Designing a small helical binder for a MazF family protein

The target is a MazF family transcriptional regulator. The site of interest combines the helix at the end of its sequence with nearby strands and loops.

Target sequence: MRKLRKGDVVLFPFPYTDLSNSKLRPCLVISNEMSEDILLSQITSKKVSGDLFSVHLNESDTEQGSLEIESYVRINMLFTANKNLVKKIICKVKKHKYKEIIEKLVKLVS

Starting binder, a miniprotein of 73 residues: GEAVIRLYLRQFQAIKKALAGGNKAIQGFFDDAIDEFKDTTARNPNATDEEIKSIFLDIFIELLAKVMKAKAQ

Here is the predicted structure of the unmutated complex.
Amino acid sequence: MRKLRKGDVVLFPFPYTDLSNSKLRPCLVISNEMSEDILLSQITSKKVSGDLFSVHLNESDTEQGSLEIESYVRINMLFTANKNLVKKIICKVKKHKYKEIIEKLVKLVS
Amino acid sequence: GEAVIRLYLRQFQAIKKALAGGNKAIQGFFDDAIDEFKDTTARNPNATDEEIKSIFLDIFIELLAKVMKAKAQ
Repeated sequence: MRKLRKGDVVLFPFPYTDLSNSKLRPCLVISNEMSEDILLSQITSKKVSGDLFSVHLNESDTEQGSLEIESYVRINMLFTANKNLVKKIICKVKKHKYKEIIEKLVKLVS
Repeated sequence: GEAVIRLYLRQFQAIKKALAGGNKAIQGFFDDAIDEFKDTTARNPNATDEEIKSIFLDIFIELLAKVMKAKAQ
């Protein structure tokens, strides 16, 4: 798998609520790799009611692949992870949309 | 221009106040990021306001990644 870069959309394993297995979910790579670590934000296909912390991704907002359905980046759901747990790069968010996401994140933490 | 640079310097300081608390390592990450922003904009005196914003966002994301890693320990 190629080096992960900010704007990549990846599949990342999350444990099920019963802890018996894991489910692959899409995540946005927020920062370039920091040695073994990356900063990720969760992506969901479900709009969260009243959510000021989601950024909508249309099909036109991605390149080098697609998410297949309309999706939302949850900018309040940031976490660090080991890069070796990433299963696949799905696509890349276009530069203008990535900047929009980061601008909204700046406003959230200000 | 200079007004936009001052705006982002204020924003770095506000975020530092919100996120660093008394943690000296995290305060240092903010101070380093502020110095890098000042240095980068000084080396690019003809940068447009949009280019200055891009410089800020790039530095901010690398800073946030360091902060999040430090807090995860």

On the target, the helix contributes residues from Y98 to V109, the strands supply D37, L39, L78 and T80, and the loops add K6, I30, S31, N32, M34 and S110. All structures and outcomes here are computed, not measured. Each variant is compared with the baseline, the best design so far. Initially that is the starting binder, which cannot be placed reliably on the target.

1. Binder A18, in helix 1, has no dependable contacts to begin with. Does A18R disrupt association with the target? Result: No, predicted association is greatly promoted, and this variant becomes the baseline. R18 lies against target V109 and hydrogen bonds to the backbone of L108 and S110. A long, positive side chain probably suits the exposed carbonyl oxygens where the target's helix ends.

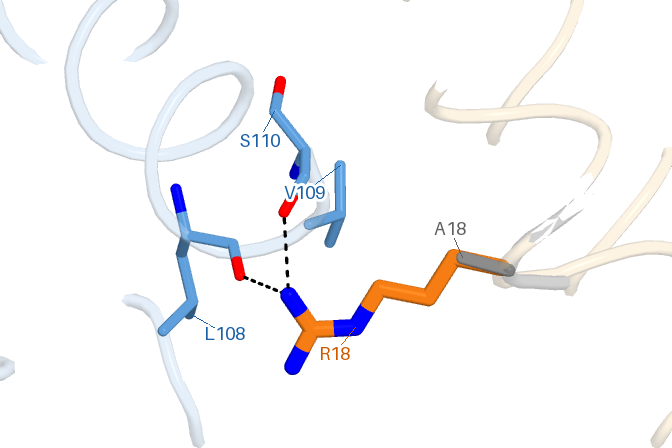
A18R is shown near target L108, V109 and S110, with the old side chain gray, the new one orange and target residues blue. Each close-up shows one of several predicted models, with close polar atoms joined by dashes; the discussion ignores those that don't recur across predictions.

2. Binder L64, in helix 3, rests against target L39 and L105. What would you expect from L64V? Result: Expect much weaker binding, so L64 stays. The variant has no reliable bound arrangement. Valine is shorter and less favorable in a helix, so it may fail to bridge the target's strand and helix.

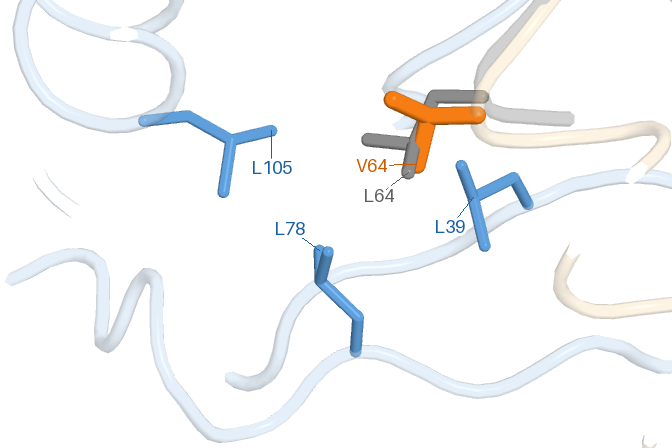
L64V is shown with target L39, L78 and L105.

3. Binder R18 touches target V109 and bonds to the backbone on either side of it. Suppose R18L is swapped in. Would that be an upgrade? Result: No, a large predicted downgrade, and R18 is kept. The binder no longer settles into a convincing position. Leucine's side chain cannot donate hydrogen bonds, which suggests that hydrophobic bulk alone is insufficient here.

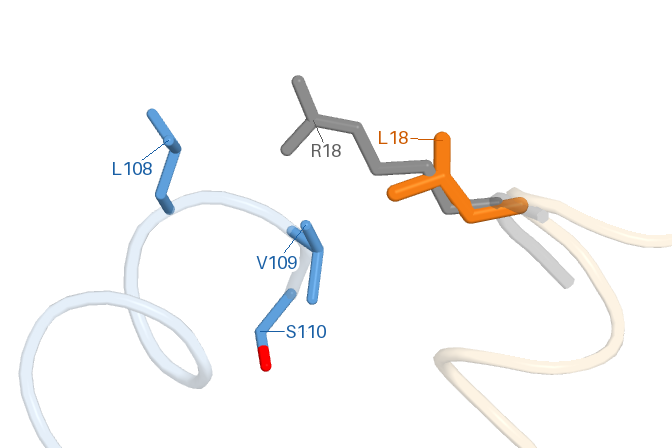
R18L appears beside target L108, V109 and S110.

4. Binder S54, in helix 3, hydrogen bonds to target K99. Might the S54D variant bind more poorly? Result: No; it is predicted to bind better, and S54D joins A18R in the baseline. D54 forms a salt bridge with the same lysine. Replacing a neutral partner with an oppositely charged one is the likely benefit.

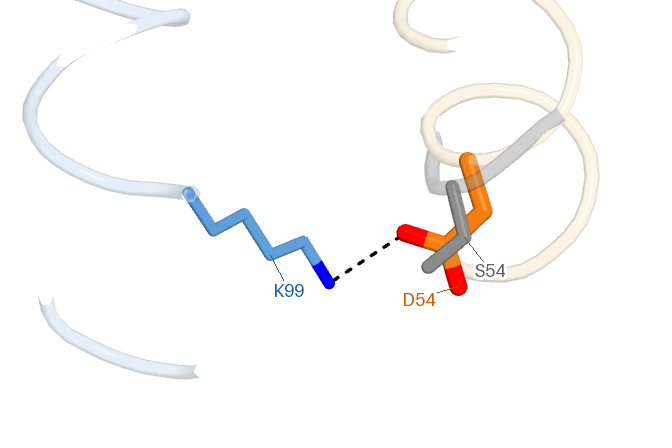
S54D is shown with target K99.

5. Binder I15, in helix 1, sits against target V109 and S110. Does I15V disrupt association? Result: Yes, modelled association is weakened, and I15 remains. Valine touches the same two residues, but binder Q11 loses its contacts with target V106 and S110, and binder F60 loses target I102. The smaller side chain may subtly alter how the helices sit.

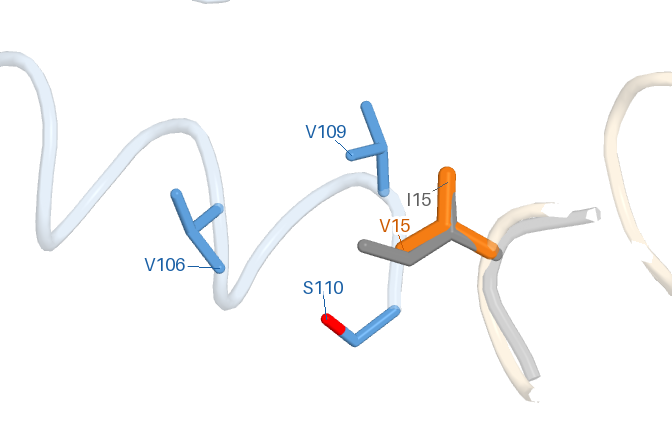
I15V appears with target V106, V109 and S110.

6. Binder A65, in helix 3, nestles against target M34 and L39. What would you expect if A65D were applied? Result: Expect far weaker binding; the baseline stands. The binder shifts, and D65 forms a salt bridge with target K6 while pressing close to the negative E33. Some contacts form elsewhere, but binder Q11, I15 and R18 lose contacts with target S110. The hydrophobic patch probably cannot accommodate a charge, displacing the binder.

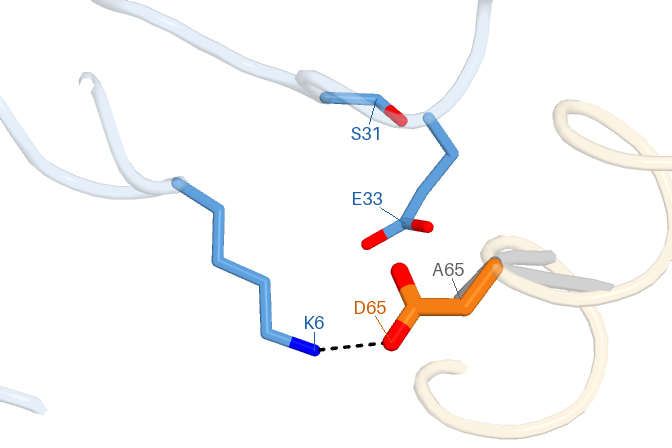
A65D is shown with target K6, S31 and E33, with the old binder laid onto the new pose.

7. Binder I61, in helix 3, contacts target I30 and I102. Suppose I61F is introduced. Would that be an upgrade? Result: No, a predicted downgrade, and it is not kept. The binder docks differently, with F61 against target L11, L24, R25, P26 and I69. The ring is probably too bulky for the original space, and its new partners do not appear to compensate.

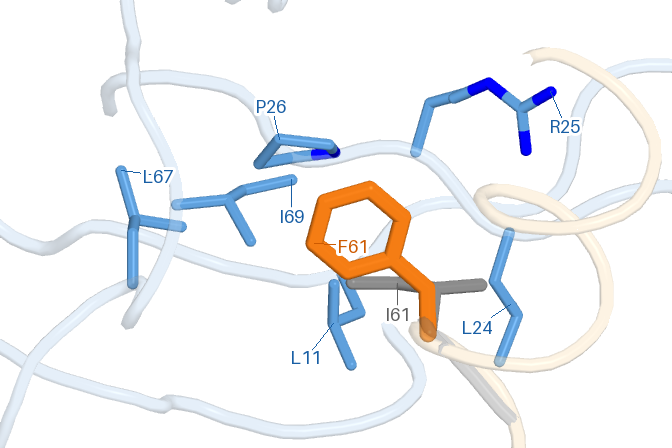
I61F is shown with target L11, L24, R25, P26 and I69, with the old binder overlaid on the new pose.

8. Binder M68, in helix 3, leans on target L39 and L78. Might the M68K variant bind more poorly? Result: Yes, much poorer binding is expected, so M68 stays. No trustworthy placement emerges. Lysine is long and flexible like methionine, but burying its charged tip against leucines is likely to be costly.

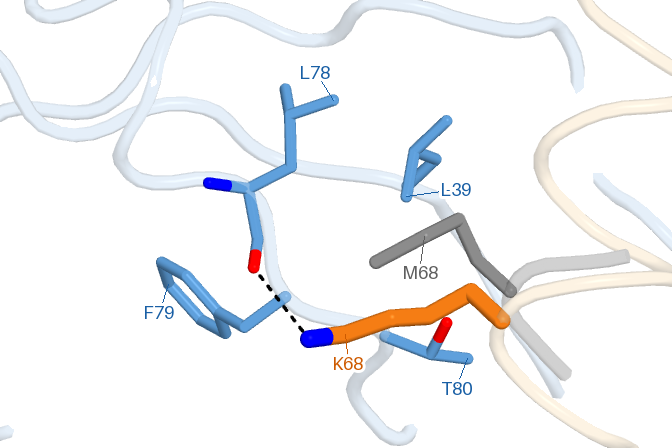
M68K appears with target L39, L78, F79 and T80.

9. Binder I61 still lies against target I30 and I102. Does I61A disrupt association? Result: No, predicted association is promoted, and the baseline becomes A18R+S54D+I61A. Alanine retains only I102, but binder R18, L19 and D54 gain close contacts with target S110, V109 and K99, respectively. Together with the phenylalanine result, this suggests a tight spot where a small residue lets the rest of the binder settle closer.

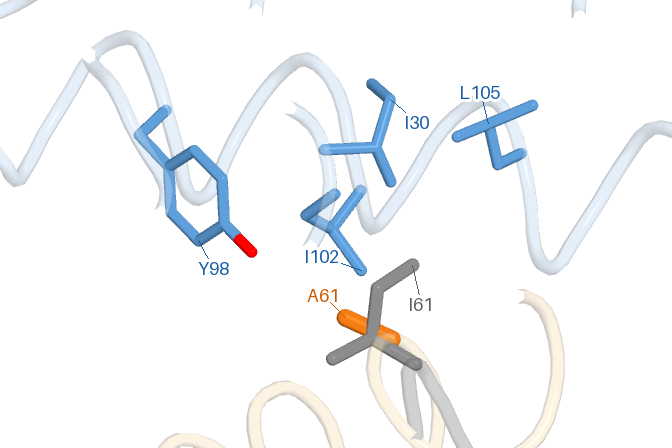
I61A is shown among target I30, Y98, I102 and L105.

10. Binder R18 now touches target V109 and S110 and hydrogen bonds to the S110 backbone. What would you expect from R18E? Result: Expect much weaker binding; arginine is retained. Glutamate only grazes V109. It cannot donate the hydrogen bond, and its negative charge is probably unwelcome near the carbonyl oxygens at the helix end.

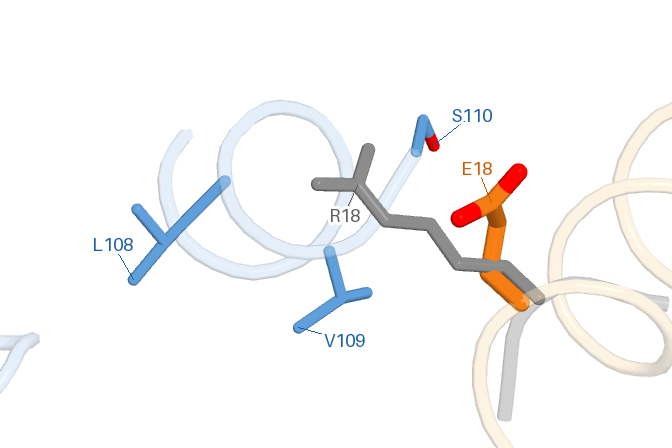
R18E appears beside target L108, V109 and S110.

11. Suppose R18K is swapped in, replacing the binder arginine that meets target V109 and S110. Would that be an upgrade? Result: No, the prediction is more of a wash, and the baseline keeps R18. Lysine still touches S110 and bonds to its backbone. Since alanine, leucine and glutamate all fare much worse, a long, positive hydrogen bond donor seems to be what matters.

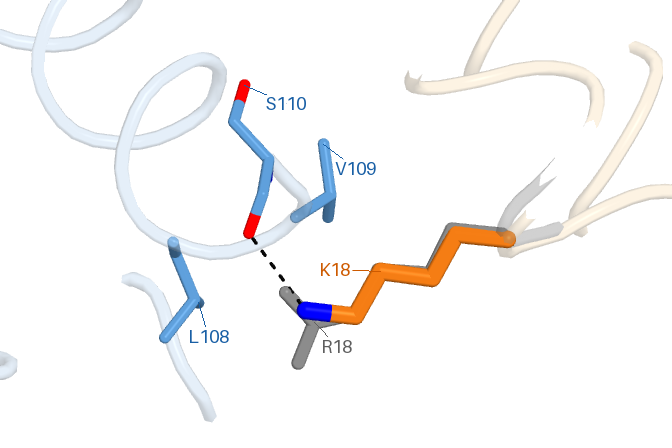
R18K is shown with target L108, V109 and S110.

12. Binder L57, in helix 3, fits against target K99, I102 and E103. Might the L57M variant bind more poorly? Result: Yes, far poorer binding is expected, and L57 stays. Methionine has the same partners, while binder D54 loses its packing against target K99 and binder K69 loses target T80. Leucine's branched shape may seat the helix better, though the contacts do not fully explain so large a drop.

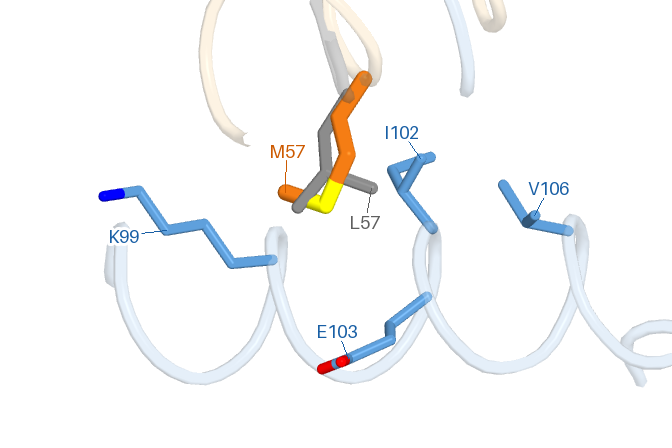
L57M appears with target K99, I102, E103 and V106.

13. Binder E62, in helix 3, hydrogen bonds to the backbone of target N32. Does E62D disrupt association? Result: No, computed association improves, and E62D enters the baseline. D62 keeps that bond and adds a salt bridge to target K6. Binder D58 also gains a backbone hydrogen bond with K6, and binder K66 meets target M34. The shorter acid apparently fits these loops better while carrying the same charge.

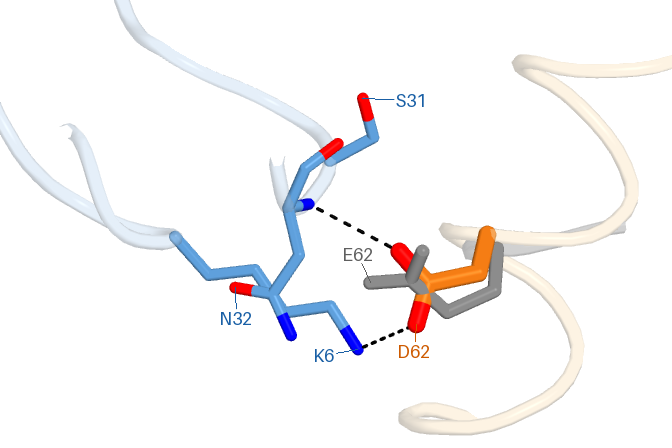
E62D is shown with target K6, S31 and N32.

14. Binder I15 now rests on target V109. What would you expect if I15S were applied? Result: Expect weaker binding, so I15 is kept. Serine hydrogen bonds to target S110, but binder Q11, R18 and F60 lose packing against target V106, S110 and L105, respectively. As with valine, reduced bulk seems to loosen neighboring contacts.

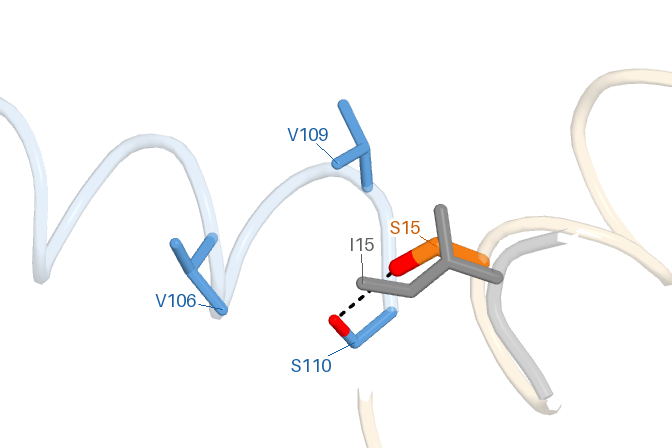
I15S appears beside target V106, V109 and S110.

15. Binder Q11, in helix 1, touches target V106 and hydrogen bonds to S110. Suppose Q11V is introduced. Would that be an upgrade? Result: No, predicted binding is about the same, and the baseline is unchanged. Valine only brushes those residues, and binder R18 loses its packing against S110. The glutamine's hydrogen bond may be worth little because water can take its place.

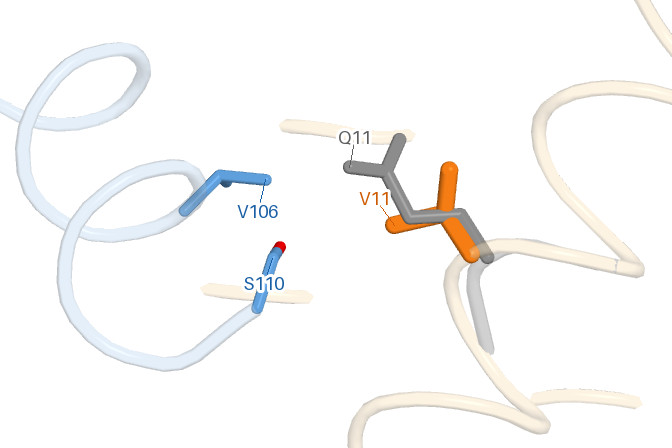
Q11V is shown with target V106 and S110.

16. Binder Q11 still contacts target V106 and S110. Might the Q11I variant bind more poorly? Result: No; similar binding is expected, and Q11 stays. Isoleucine, like valine, makes only glancing contact with both residues. This supports the idea that position 11 contributes little to the interface.

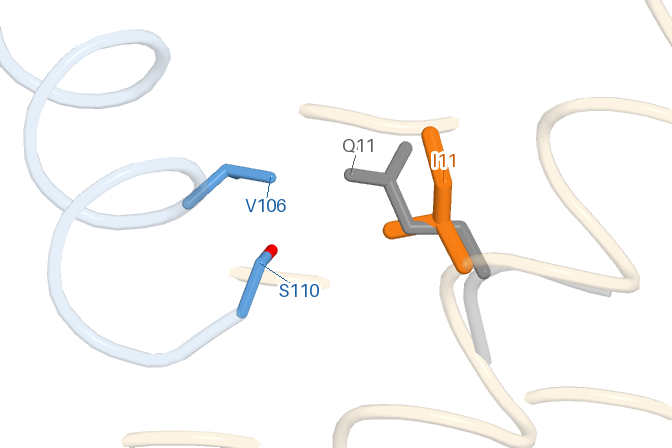
Q11I appears with target V106 and S110.

The best design overall is A18R+S54D+I61A+E62D. It ranks far above the starting binder, and its interface is predicted with confidence.

Final sequence: GEAVIRLYLRQFQAIKKRLAGGNKAIQGFFDDAIDEFKDTTARNPNATDEEIKDIFLDIFADLLAKVMKAKAQ

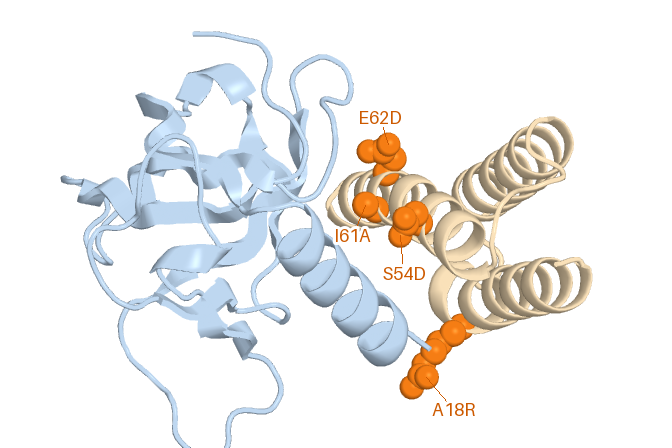
The whole final complex shows the target in pale blue, the binder in pale orange and the side chains that differ from the start as orange spheres.

The predictions favor a binder whose helix 3 presents a closely fitted hydrophobic face to the target's helix and strands. That means leucine at binder positions 57 and 64, methionine at 68, and alanine at 61 and 65. Around this face they favor aspartate at 54 and 62, paired with target K99 and K6. Binder F56, F60, K53, D58, K66 and K69 also contact the target, but no variant tests them.

On helix 1, the predictions favor arginine or lysine at 18 to reach the backbone of target S110, and isoleucine at 15 against target V109. Position 11 accepts glutamine, valine or isoleucine. They argue against charge at 65 or 68, bulk at 61, smaller side chains at 15 or 64, methionine at 57, and a nonpolar or acidic residue at 18.